Biochemist: The starting design is a nanobody against a bacterial plasmid stabilization system protein.

Target: MHNIFYTPQAQKDLADIRDFIEKNDPEIAIKVIETIFFYINNLSLFPHIGKQSNSQLWCREIIEPTFRYRIIYEYDGTHVRVVAIFKYKNM

Nanobody: QVQLVESGGGSVQAGGSLRLSCAASGYTDSIYLFGWFRQAPGKEREGVAALYKAVSFTYYADSVKGRFTVSLDNAKNTVYLQMNSLKPEDTALYYCAASVRKDFRLLKSEYYDYWGQGTQVTVSA

In silico complex, binder last:
Amino acid sequence: MHNIFYTPQAQKDLADIRDFIEKNDPEIAIKVIETIFFYINNLSLFPHIGKQSNSQLWCREIIEPTFRYRIIYEYDGTHVRVVAIFKYKNM
Amino acid sequence: QVQLVESGGGSVQAGGSLRLSCAASGYTDSIYLFGWFRQAPGKEREGVAALYKAVSFTYYADSVKGRFTVSLDNAKNTVYLQMNSLKPEDTALYYCAASVRKDFRLLKSEYYDYWGQGTQVTVSA
């Protein structure tokens, strides 16, 4: 299993997601956060499942399929490092 | 094999503060999530606060948000619950719990694998 680390940006992204959603729907906020962590934690066993980023070398991404959050991470063969988490809109 | 021991409970007047501690021992590297739960007499156990160990991400029940703070001292494997502006309705037996599941739920007691024996908090009017 690979250890998973979080950048300061990823930590901020998680807090921002929680705070934004909680204003309108606290029950949804907890489900979103739990779901994001579940998919990130799967990277400890399957760090290669993310698509390789076209715009950032060494970065991969997965999409959390329920709420459609993108999770950007690096994998150097030993460690997984979560870089950013955001909800993709039609752009 | 994780053991959890709570401490810091007691009696306090409304408006006061208490800090609960939960010392974890055993295979603590397996822990994803720490939780604080409480149970008042005649009521079901309810989730109060959770801390995701890997990133120190915290979540609070609405009833305690802004008043309670959960934190972790990784060096001591000890999680804390700082309880401020206490109210009589906070009176309960408080439990520390740990989840070793990747599919954890932040405030759902059935998703926690290890439990302490509890520490009593009594808040008088």

How does it sit?

Structural biologist: All structures and binding outcomes here are computed, not measured. Numbering runs sequentially along each chain. The nanobody's CDR2 and CDR3 cover a mostly helical face, burying the target's Leu14, Ile30, Ile33 and Phe37, while framework Lys65 forms a salt bridge with target Glu22. Each round changes the nanobody and is compared with the parent, the best design so far.

Biochemist: In CDR3, Arg105 lies against target Glu34. What does R105E do to affinity?

Structural biologist: Predicted affinity falls sharply, and no reliable pose emerges. Placing one carboxylate beside another probably causes repulsion.

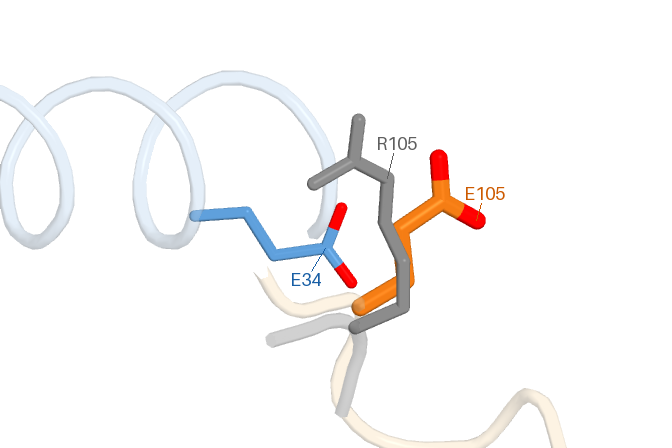
R105E laid onto the parent's pose near Glu34, with the old side chain gray, the new orange and target residues blue. These views use one predicted model apiece and draw its polar contacts as dashes; the text follows the consensus of the predictions, so the two can differ.

Biochemist: CDR3's Lys102 touches target Met1 and hydrogen-bonds to Ser44. Is K102P likely to reinforce the interaction?

Structural biologist: Yes, the prediction improves, and this becomes the parent. Pro102 rests against target Asn41 and hydrogen-bonds to it through the backbone. The ring may also stiffen the loop in a useful shape.

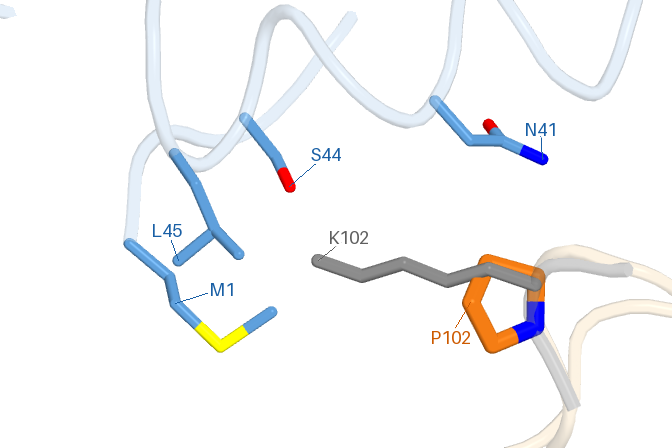
K102P with target Met1, Asn41, Ser44 and Leu45.

Biochemist: Phe57 in CDR2 nestles among target Leu14, Arg18, Ile33 and Phe37. Does F57Y push affinity up or down?

Structural biologist: Far down, by prediction, with no convincing placement. The added hydroxyl probably has to shed water without finding a partner in that largely greasy pocket.

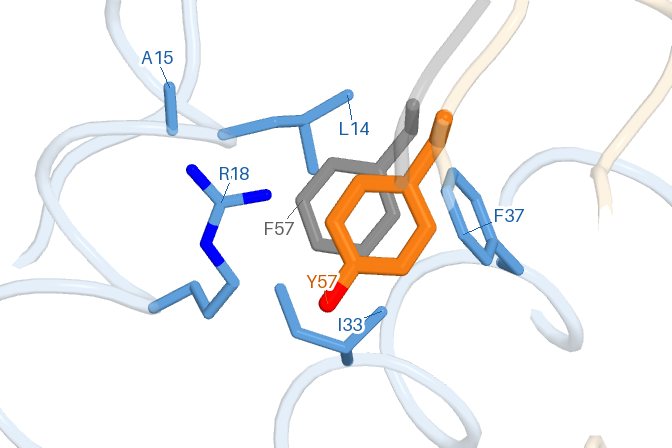
F57Y with target Leu14, Ala15, Arg18, Ile33 and Phe37.

Biochemist: Leu106 in CDR3 contacts target Ile30 and Glu34, and its backbone hydrogen-bonds to Glu34. Is L106R favourable?

Structural biologist: No, it is predicted to be very unfavourable, and the pose becomes uncertain. Despite the nearby acid, this side chain seems to need a nonpolar surface to lay against Ile30.

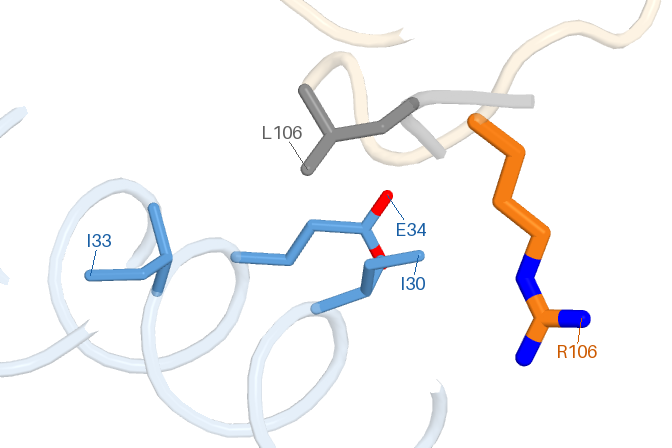
L106R with target Ile30, Ile33 and Glu34.

Biochemist: Tyr111, also in CDR3, has no stable contact with the target. Evaluate Y111F.

Structural biologist: There is no discernible effect on predicted affinity, so the parent stays. Phe111 makes no lasting contact either, suggesting that the hydroxyl matters little here.

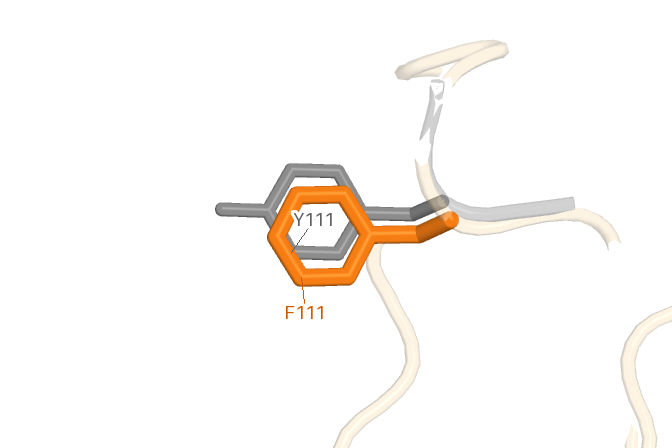
Y111F, with no target residue close enough to draw.

Biochemist: Would L106H, replacing the leucine against target Ile30 and Glu34, reinforce the interaction?

Structural biologist: No, it is expected to undermine it badly, leaving no dependable pose. Histidine's ring is probably too polar for this patch.

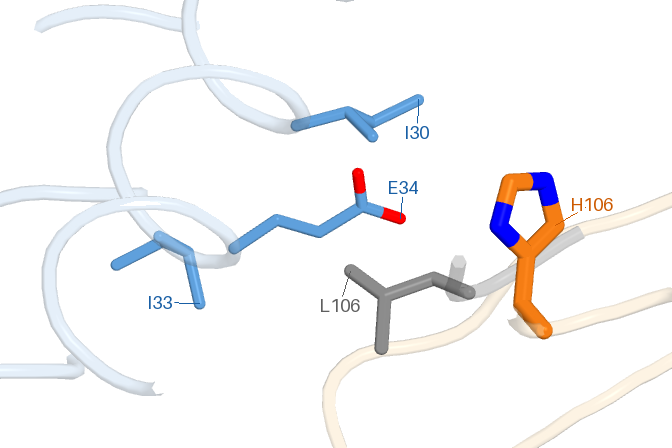
L106H with target Ile30, Ile33 and Glu34.

Biochemist: Ala54 in CDR2 touches target Tyr6. Which way does A54E move affinity?

Structural biologist: Neither way, the prediction suggests, and it isn't kept. Glu54 loses steady contact, while the nanobody's Asp29 and Tyr32 now meet target Met1 and His2, respectively. This edge position may let the charge stay in water.

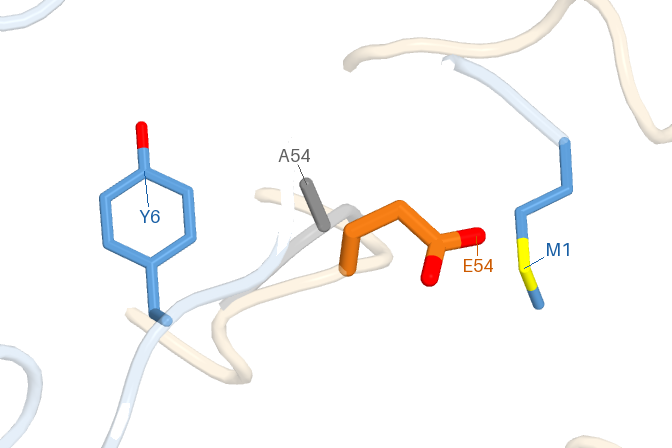
A54E with target Met1 and Tyr6.

Biochemist: Is L106N a favourable replacement for the leucine beside target Ile30 and Glu34?

Structural biologist: No, predicted binding is much worse, without a trustworthy pose. Asparagine is close to leucine in size, so its polarity is the likely problem.

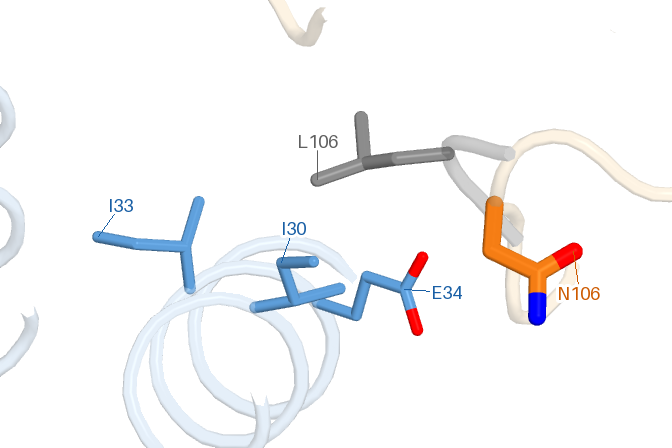
L106N with target Ile30, Ile33 and Glu34.

Biochemist: Leu106 also has that backbone hydrogen bond to target Glu34. What is the effect of L106P?

Structural biologist: Computed affinity drops steeply, and no pose is well supported. Proline lacks a backbone NH, restricts the loop and reaches less far; any of these could be responsible.

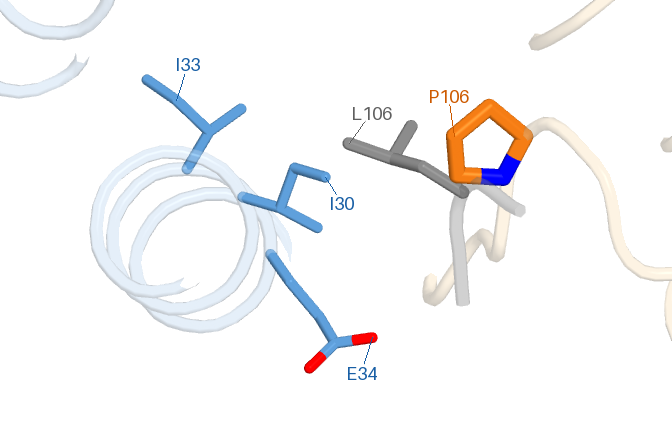
L106P with target Ile30, Ile33 and Glu34.

Biochemist: In the parent, CDR2's Val55 touches target Tyr6, Gln11, Leu14 and Phe37. Does V55I reinforce the interaction?

Structural biologist: Yes, predicted binding improves, giving a new parent. Ile55 keeps those neighbours except Leu14. The nanobody's Tyr52 gains a hydrogen bond to target Tyr6, while Pro102 loses its bond to Asn41. The extra carbon may fill the space better, though the contacts alone don't settle it.

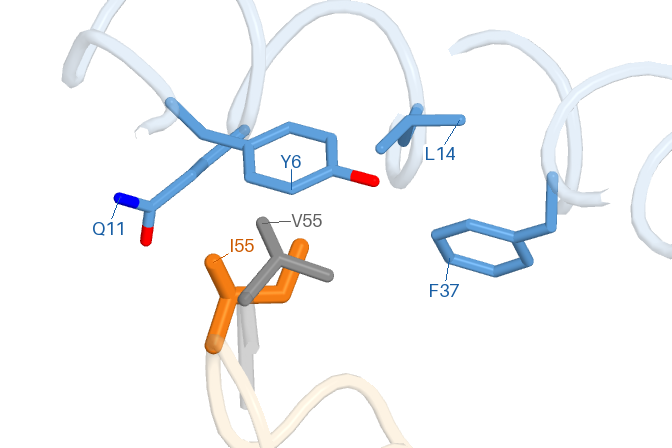
V55I with target Tyr6, Gln11, Leu14 and Phe37.

Biochemist: Ile55 now sits against target Tyr6, Gln11 and Phe37. Does I55P send affinity up or down?

Structural biologist: Down, in the prediction. Pro55 retains Tyr6 and Gln11 but misses Phe37, and the nanobody's Tyr52 loses both its packing and its hydrogen bond with Tyr6. Proline is probably too short and may reshape the loop.

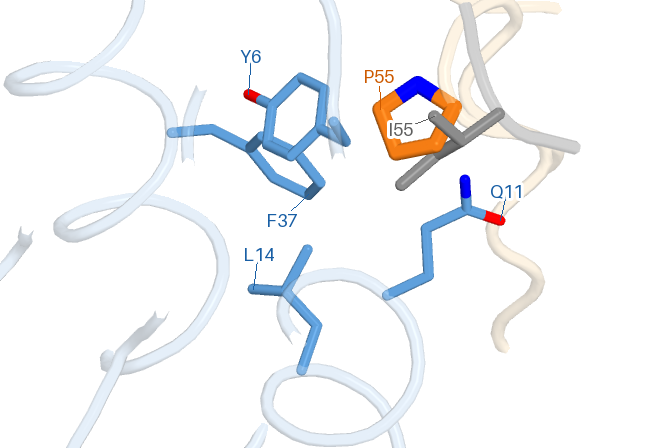
I55P with target Tyr6, Gln11, Leu14 and Phe37.

Biochemist: Leu106 currently contacts target Ile30, Ile33 and Glu34. Is L106F favourable?

Structural biologist: Yes, it is predicted to be, and it joins the parent. Phe106 keeps those contacts and the backbone bond to Glu34, and reaches target Phe37. The nanobody's Phe57 gains Ala15, its Leu107 gains Ile30, and its Tyr59 shifts a hydrogen bond from the backbone of Pro26 to that of Ile30. A larger nonpolar side chain apparently covers this patch more fully.

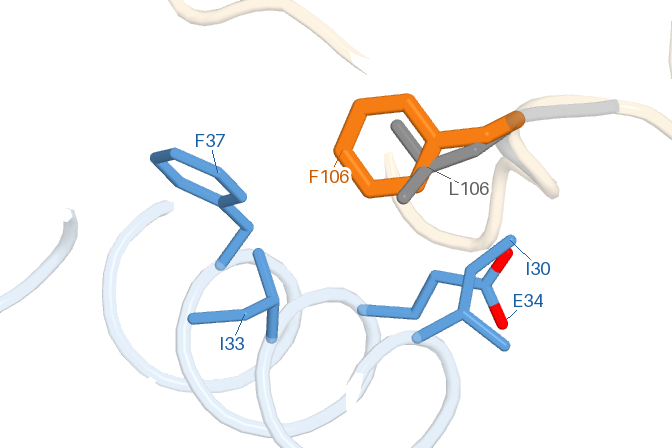
L106F with target Ile30, Ile33, Glu34 and Phe37.

Biochemist: Besides that hydrogen bond, Tyr59 in CDR2 leans on target Arg18 and Ile30. Evaluate Y59Q.

Structural biologist: Modelled affinity decreases greatly. The pose shifts, Gln59 finds no stable partner, and the nanobody's Phe106 and Leu107 both lose Ile30. Tyrosine's ring and long-reaching hydroxyl probably anchor this side of the interface.

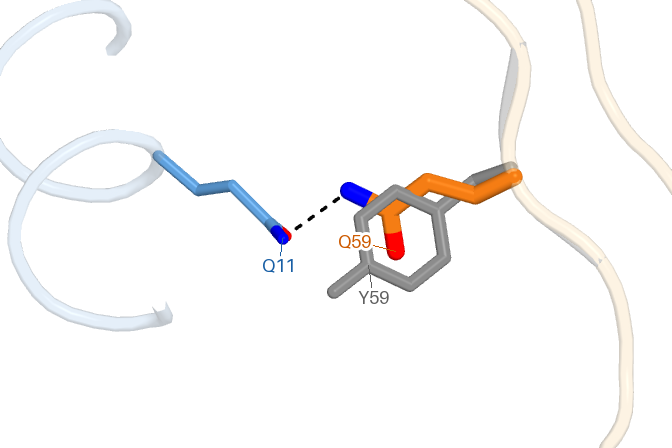
Y59Q near target Gln11, with the parent laid onto the variant's pose.

Biochemist: Phe57 is surrounded by target Leu14, Ala15, Arg18, Ile33 and Phe37. Is F57W likely to strengthen the interaction?

Structural biologist: No, it is expected to weaken it. Trp57 touches the same residues, but the nanobody's Tyr59 loses its hydrogen bond to Ile30, and Leu107 loses its contact there. The bulkier ring may nudge its neighbours out of place.

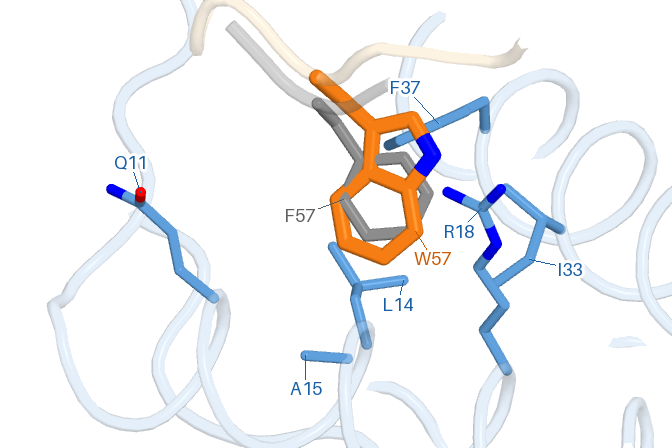
F57W with target Gln11, Leu14, Ala15, Arg18, Ile33 and Phe37.

Biochemist: In this parent, Arg105 both touches target Glu34 and forms a salt bridge with it. Which way does R105E take affinity now?

Structural biologist: Far down, as computed. Glu105 pairs with target Lys31 but remains close to Glu34, and repulsion there probably outweighs the gain. CDR2 also loosens: Phe57 leaves Ala15, while Thr58 loses its backbone bond to Arg18 and Tyr59 its packing there.

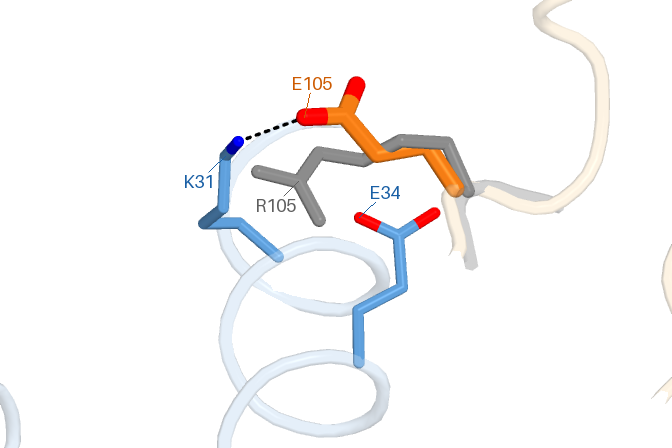
R105E with target Lys31 and Glu34.

Biochemist: Ile55 still rests on target Tyr6, Gln11 and Phe37. Is I55D favourable for binding?

Structural biologist: No, the prediction is strongly unfavourable, with no credible pose. Burying a carboxylate between those aromatic residues is probably too costly.

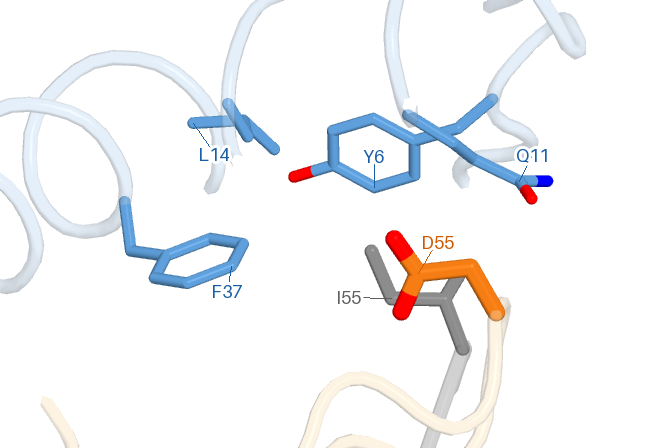
I55D with target Tyr6, Gln11, Leu14 and Phe37.

Biochemist: Which design comes out best overall?

Structural biologist: The one carrying V55I/K102P/L106F. It is predicted to bind far better than the start, and its interface is modelled with confidence.

Its sequence: QVQLVESGGGSVQAGGSLRLSCAASGYTDSIYLFGWFRQAPGKEREGVAALYKAISFTYYADSVKGRFTVSLDNAKNTVYLQMNSLKPEDTALYYCAASVRPDFRFLKSEYYDYWGQGTQVTVSA

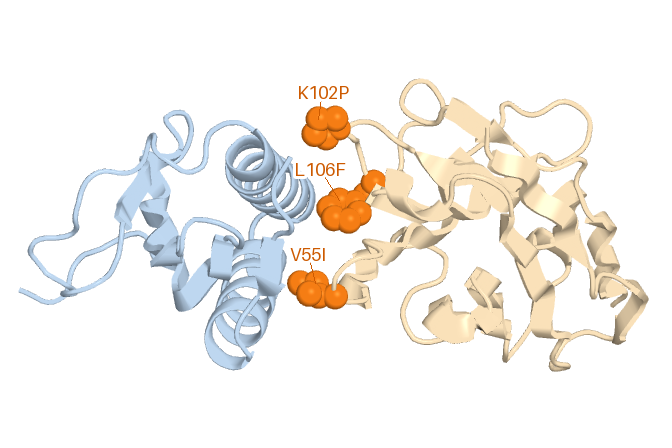
The final complex, target pale blue and nanobody pale orange, with side chains that differ from the start as orange spheres.

Biochemist: What does this target want from a binder?

Structural biologist: The predictions favor well-fitted nonpolar side chains around the target's Phe37: isoleucine at nanobody position 55, and phenylalanine at both 57 and 106. They favor tyrosine at 59, spanning target Arg18 and Ile30, and arginine at 105, facing Glu34. Proline at 102 helps, perhaps through loop shape, since it ends up without a steady contact. The nanobody's Tyr52, Thr58 and Lys65 supply polar links, though none was varied, and positions 54 and 111 tolerate the replacements tried.

The predictions argue against charge or added polarity at 55, 57 and 106, proline at 55 or 106, a bulkier ring at 57, losing the tyrosine at 59, and an acid at 105 opposite the target's Glu34.